# Recognition of a HicA family toxin by a minibinder

The target is a bacterial addiction module toxin of the HicA family.

Target sequence: MTGSEFIHRMQRYAKAHDLACRVDHKRGKGSHVTLYLGTTLTIVRNPKDELKTGTLHAMLKQLGLTLTDL

Starting binder sequence: QISAEEFFARNPVTPEMKEKEKASLRYMVKEERESGASKEEIKQIFDEMIEFYEEELEDLRKDPENGEEIIAFYSMQLEAAREVKDEFLAQ

Modelled complex:
Amino acid sequence: MTGSEFIHRMQRYAKAHDLACRVDHKRGKGSHVTLYLGTTLTIVRNPKDELKTGTLHAMLKQLGLTLTDL
Amino acid sequence: QISAEEFFARNPVTPEMKEKEKASLRYMVKEERESGASKEEIKQIFDEMIEFYEEELEDLRKDPENGEEIIAFYSMQLEAAREVKDEFLAQ
Repeated sequence: MTGSEFIHRMQRYAKAHDLACRVDHKRGKGSHVTLYLGTTLTIVRNPKDELKTGTLHAMLKQLGLTLTDL
Repeated sequence: QISAEEFFARNPVTPEMKEKEKASLRYMVKEERESGASKEEIKQIFDEMIEFYEEELEDLRKDPENGEEIIAFYSMQLEAAREVKDEFLAQ
């Protein structure tokens, strides 16, 4: 799963659960994207790259989610 | 809809939050083991997690617009991940 695919899945999750979802590209250089979900956020590094399993766990935990929410 | 700064101001890092984070990580280990992950695979998950947090902290510290609250939050998550990793590997 890429960072971009993760963002799309979280956008679908937000719609299904009536949560606010916002994507912010304001971090300048670098490919960092901030994903806001409800009252939480995570950072998506290099959205074109494949997410390592541990990175995916970390990002989901920051959003208060687990792999089963994907 | 609240900003990132507002979220972290409302959720300051506490010892209780770190212990909750560690409990969540122990649950993750349990789930991975029940799904058949090896000790080495779980170590790799922690190593990748720690790398993610370390890289995020490095970038956050370079940007003067980031407040100390987000840095403290990521630092707590990193510390928790290191502690549970060591705890797991000592088993």

All structures and binding effects here are computed estimates, not measurements.

## Step 1. Positions 21 and 74

Changing glutamate 21 to arginine and tyrosine 74 to leucine is predicted to perform worse than the baseline, the best design so far. Glu21 in helix 2 forms a salt bridge with target Lys61, and Tyr74 in helix 4 hydrogen-bonds to target Gln62. Neither replacement preserves its predecessor's bond. The binder docks differently, with Arg21 bonding to the target's Thr40 and Gln62 backbone, and Leu74 against its Leu41.

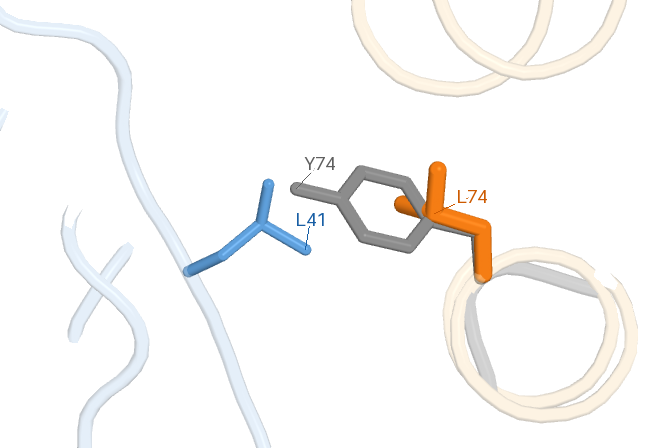
Tyrosine 74 to leucine, old binder overlaid on the new pose, with the old side chain gray, the new orange and target Leu41 blue. Dashes in these pictures mark polar contacts in a single prediction; some don't hold up in repeat predictions, and the text doesn't count them.

## Step 2. Positions 21 and 51

Introducing glutamate 21 to tryptophan with glutamate 51 to tyrosine is a predicted setback. Salt bridges to target Lys61 and Lys52 disappear, and the pose shifts. Trp21 lies against target Lys61 and Gln62, while Tyr51 in helix 3 finds no lasting partner. Aromatic packing may compensate poorly for the lost charge pairs.

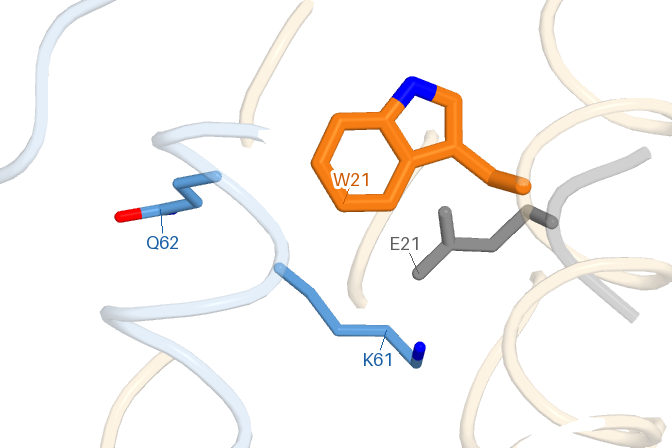
Glutamate 21 to tryptophan, beside target Lys61 and Gln62.

## Step 3. Position 2

Between the baseline and the isoleucine 2 to valine variant, the prediction favors neither. Ile2, in the N-terminal loop, has no persistent contact, and valine only grazes target Thr39. Binder Tyr74 loses its hydrogen bond to target Gln62 without evident cost.

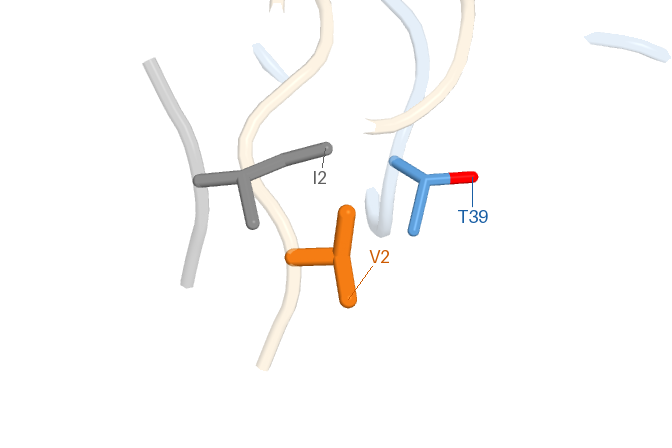
Isoleucine 2 to valine, near target Thr39.

## Step 4. Position 7

With phenylalanine 7 to leucine, the binder is predicted to bind better. Phe7 in helix 1 packs against target Thr39, whereas leucine also reaches the strand residues Tyr36 and Leu41. Backbone hydrogen bonds appear from binder Ile2 to target Arg22 and from binder Ala4 to target Tyr36. Removing the ring may let this end settle against the strands. The variant becomes the baseline.

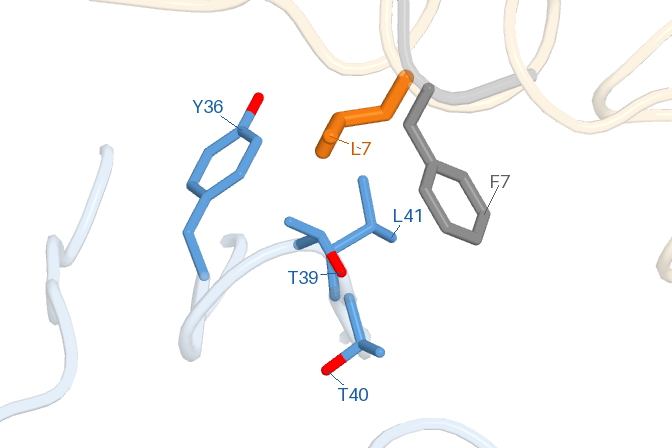
Phenylalanine 7 to leucine, among target Tyr36, Thr39, Thr40 and Leu41.

## Step 5. Position 1

Glutamine 1 to asparagine brings no predicted change. Both amides rest against target Arg22, so the shorter one appears sufficient. The baseline keeps glutamine.

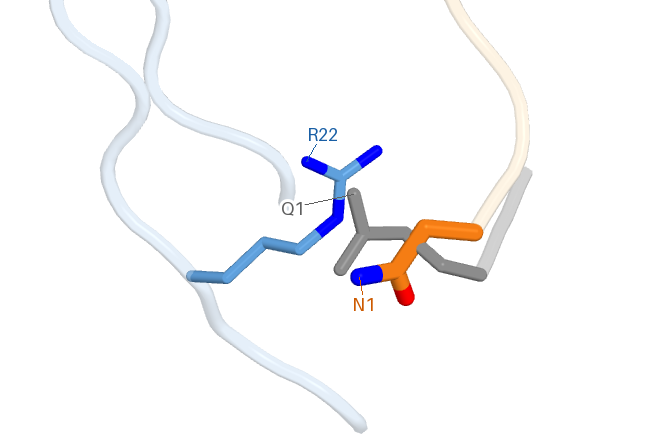
Glutamine 1 to asparagine, beside target Arg22.

## Step 6. Positions 2 and 51

In the modelled complex, isoleucine 2 to methionine with glutamate 51 to leucine binds about as favorably as the baseline. Met2 merely brushes target Arg22 and Tyr36, without the earlier backbone bond, and Leu51 gives up the salt bridge to target Lys52. Neither interaction seems essential, but the pair is not adopted.

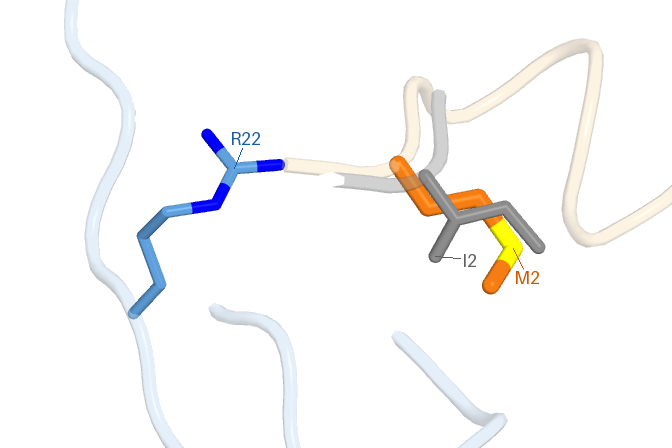
Isoleucine 2 to methionine, near target Arg22.

## Step 7. Positions 8 and 55

The variant carrying phenylalanine 8 to leucine and glutamate 55 to aspartate is predicted to perform worse. In helix 1, Leu8 loses the ring's contact with target Leu41. In helix 3, Asp55 keeps the charge but scarcely reaches target Arg45, the former salt-bridge partner. Either shortened side chain could be responsible.

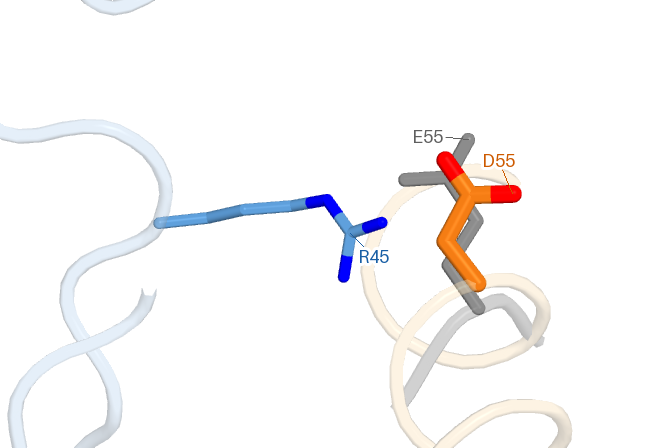
Glutamate 55 to aspartate, near target Arg45.

## Step 8. Position 2

Introduced into the Leu7 baseline, isoleucine 2 to valine is neutral for predicted binding. The hydrogen bond to target Arg22 survives, which is plausible for a main-chain interaction. Ile2 stays.

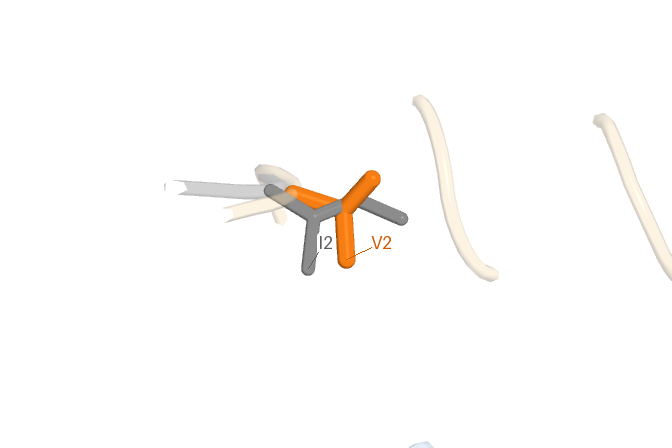
Isoleucine 2 to valine, with no target residue near enough to show.

## Step 9. Positions 45 and 49

Between the baseline and a variant with isoleucine 45 to tyrosine and methionine 49 to glutamine, the prediction favors the baseline by far. From helix 3, Ile45 covers Thr53 and His57 of a target helix, and Met49 covers its Gly54 and Ala58. The variant has no reliable pose. Such small target residues let helices approach closely, probably leaving little tolerance for added bulk or polarity.

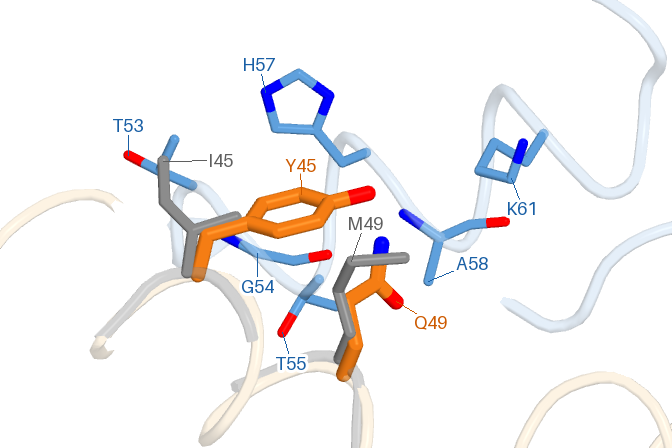
Isoleucine 45 to tyrosine and methionine 49 to glutamine, overlaid on the earlier pose by target Thr53, Gly54, His57 and Ala58.

## Step 10. Position 7

With leucine 7 to alanine, the binder is expected to bind about equally well. Alanine touches only target Thr39, and the backbone bonds gained in step 4 vanish. Meanwhile binder Tyr53 and Glu56 engage target Gln62, and binder Tyr74 bonds to the target's Leu41 backbone, possibly compensating. Leucine's wider contacts therefore seem dispensable, although it is retained.

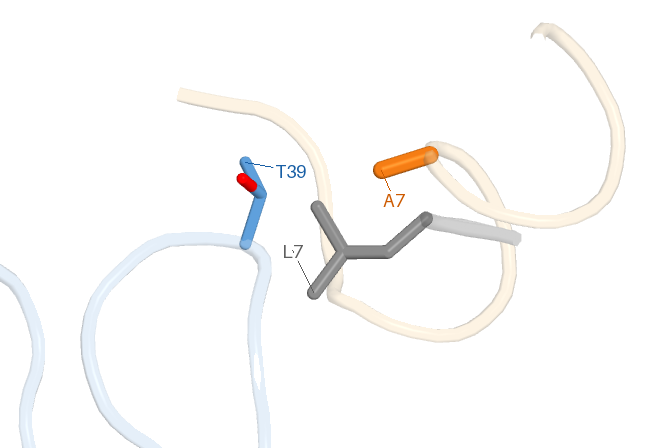
Leucine 7 to alanine near target Thr39, with the old binder overlaid on the new pose.

## Step 11. Positions 27 and 77

Tyrosine 27 to arginine with glutamine 77 to glutamate is a predicted improvement. Neither residue at position 27, in helix 2, holds a target contact. Glu77 in helix 4 keeps the hydrogen bond to target Gln62 and adds packing against it. A carboxylate may suit the neighborhood of target Lys61, but the two contributions cannot be separated. Both enter the baseline.

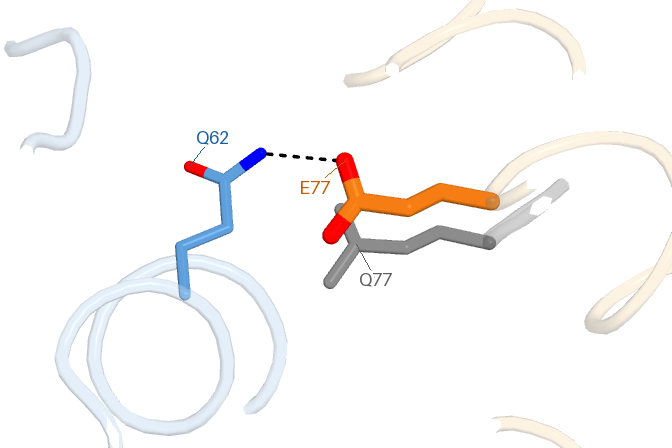
Glutamine 77 to glutamate, beside target Gln62.

## Step 12. Positions 48 and 55

In the modelled complex, glutamate 48 to methionine with glutamate 55 to phenylalanine binds far less favorably, and no dependable pose emerges. Glu48 in helix 3 hydrogen-bonds to the backbone of target Thr53 and Gly54, at the start of a helix, where free amide groups welcome a carboxylate. Glu55 pairs with target Arg45. Nonpolar replacements can reproduce neither interaction.

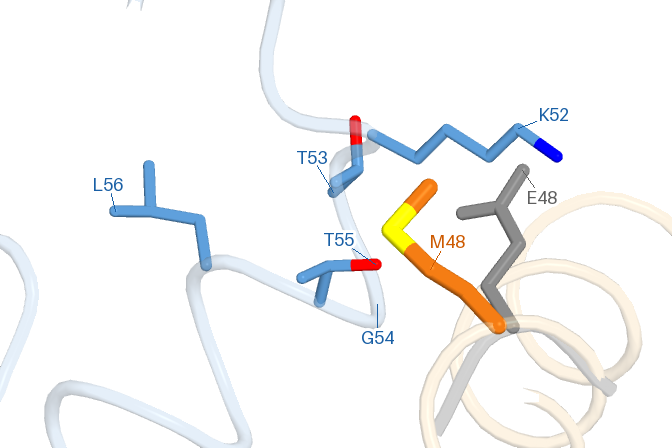
Glutamate 48 to methionine, overlaid on the earlier pose by target Lys52, Thr53 and Gly54.

## Step 13. Positions 59 and 66

The variant with aspartate 59 to glutamate and asparagine 66 to leucine is predicted to perform far worse. Asp59 in helix 3 hydrogen-bonds to target His32 and forms a salt bridge with target Arg45. Glu59 merely packs against His32, and binder Phe52 also loses Arg45. In a loop, Leu66 trades a glancing contact with target Lys26 for packing on target Arg27. The longer acid may be misaligned, though Leu66 could share responsibility.

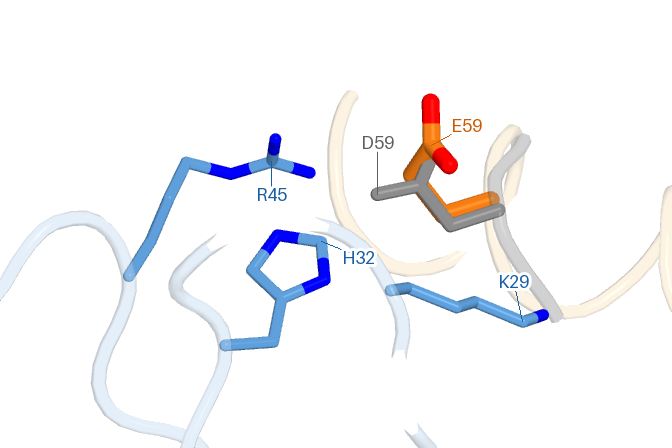
Aspartate 59 to glutamate, among target Lys29, His32 and Arg45.

## Step 14. Positions 48 and 63

Introducing glutamate 48 to tyrosine with aspartate 63 to glutamine is a large predicted setback. The baseline's Glu48 caps the target helix, and its loop residue Asp63 lies against target Lys29. The variant cannot be placed with confidence. Together with step 12, this suggests that the cap matters, although neither step isolates it.

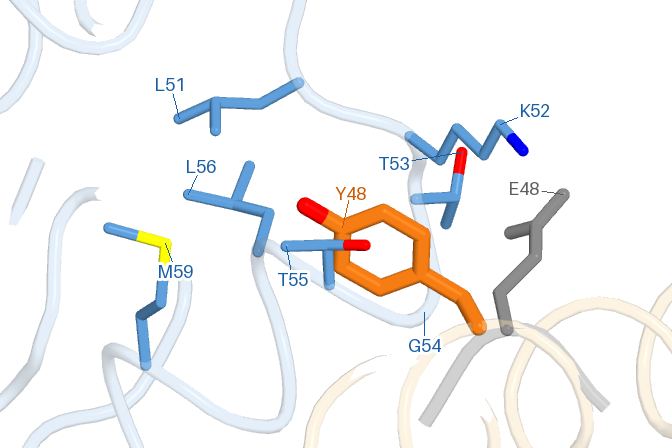
Glutamate 48 to tyrosine, overlaid on the earlier pose by target Lys52, Thr53, Gly54 and Thr55.

## Step 15. Positions 7 and 59

Between the baseline and a variant with leucine 7 to glutamate and aspartate 59 to asparagine, the prediction strongly prefers the baseline. The variant's pose is uncertain. Glu7 replaces packing on target Thr39 with a charge near a largely nonpolar patch, while Asn59 lacks the charge that pairs with target Arg45. Either could be costly.

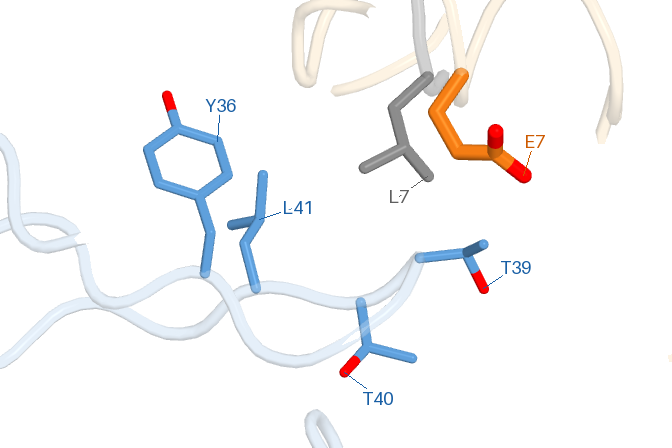
Leucine 7 to glutamate, near target Tyr36, Thr39, Thr40 and Leu41.

## Step 16. Positions 63 and 77

With aspartate 63 to serine and glutamate 77 to glutamine, the binder is expected to bind worse. Ser63 loses touch with target Lys29, Gln77 keeps only its hydrogen bond to target Gln62, and binder Phe52 leaves target Arg45. Each substitution removes an acid near a target lysine, which may explain the decline.

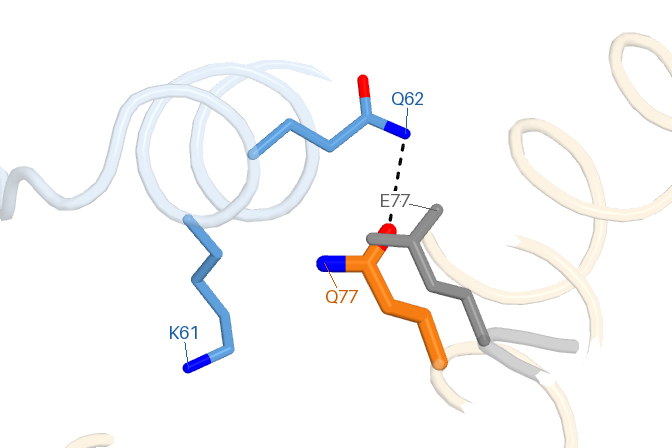
Glutamate 77 to glutamine, beside target Lys61 and Gln62.

## Step 17. Positions 1 and 21

Glutamine 1 to asparagine with glutamate 21 to serine is a predicted improvement. Asn1 still packs on target Arg22 but loses a hydrogen bond. Ser21 hydrogen-bonds to target Lys61, whose salt bridge passes to binder Glu77, while binder Phe73 now packs on target Gln62 in place of Glu77. Since Asn1 alone is neutral on an earlier baseline, serine is the likelier cause, perhaps by freeing the lysine. Both are kept.

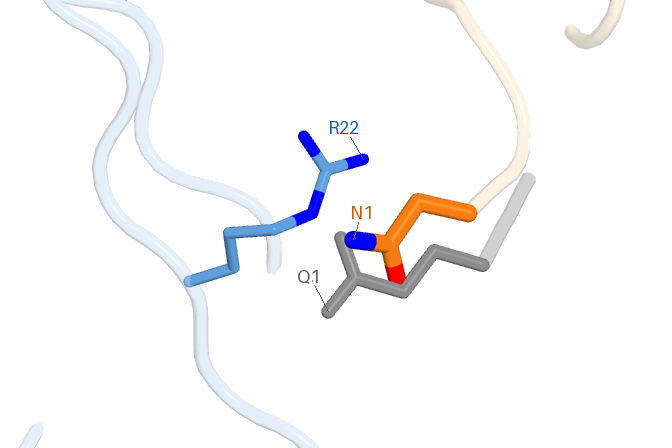
Glutamine 1 to asparagine, beside target Arg22.

## The resulting design

The best design overall carries Asn1, Leu7, Ser21, Arg27 and Glu77. It has a confidently modelled interface and is predicted to bind far better than the starting binder.

Final sequence: NISAEELFARNPVTPEMKEKSKASLRRMVKEERESGASKEEIKQIFDEMIEFYEEELEDLRKDPENGEEIIAFYSMELEAAREVKDEFLAQ

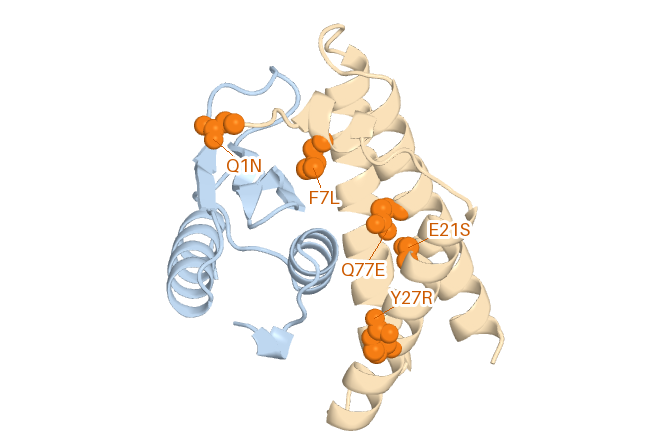
The final complex, with the target pale blue, the binder pale orange and the changed side chains as orange spheres.

## What the target asks of a binder

The predictions favor an interface centered on binder helix 3. Nonpolar Ile45 and Met49, alongside the untested Phe52, cover the target helix around Gly54 and Ala58, and Glu48 caps it. Glu55, Asp59 and the untested Glu56 surround target Arg45.

Around target Lys61 and Gln62, the favored combination is a small polar residue at binder position 21, glutamate at 77 and tyrosine at 74. Near target Leu41, it is leucine or alanine at binder position 7 and phenylalanine at 8. Binder positions 1, 2 and 51 tolerate some variation.

The predictions discourage added bulk or polarity at 45 and 49, altered length or charge at 48, 55 and 59, loss of the acid at 63, large residues at 21 and an acid at 7. These warnings all come from paired substitutions, so each remains an inference.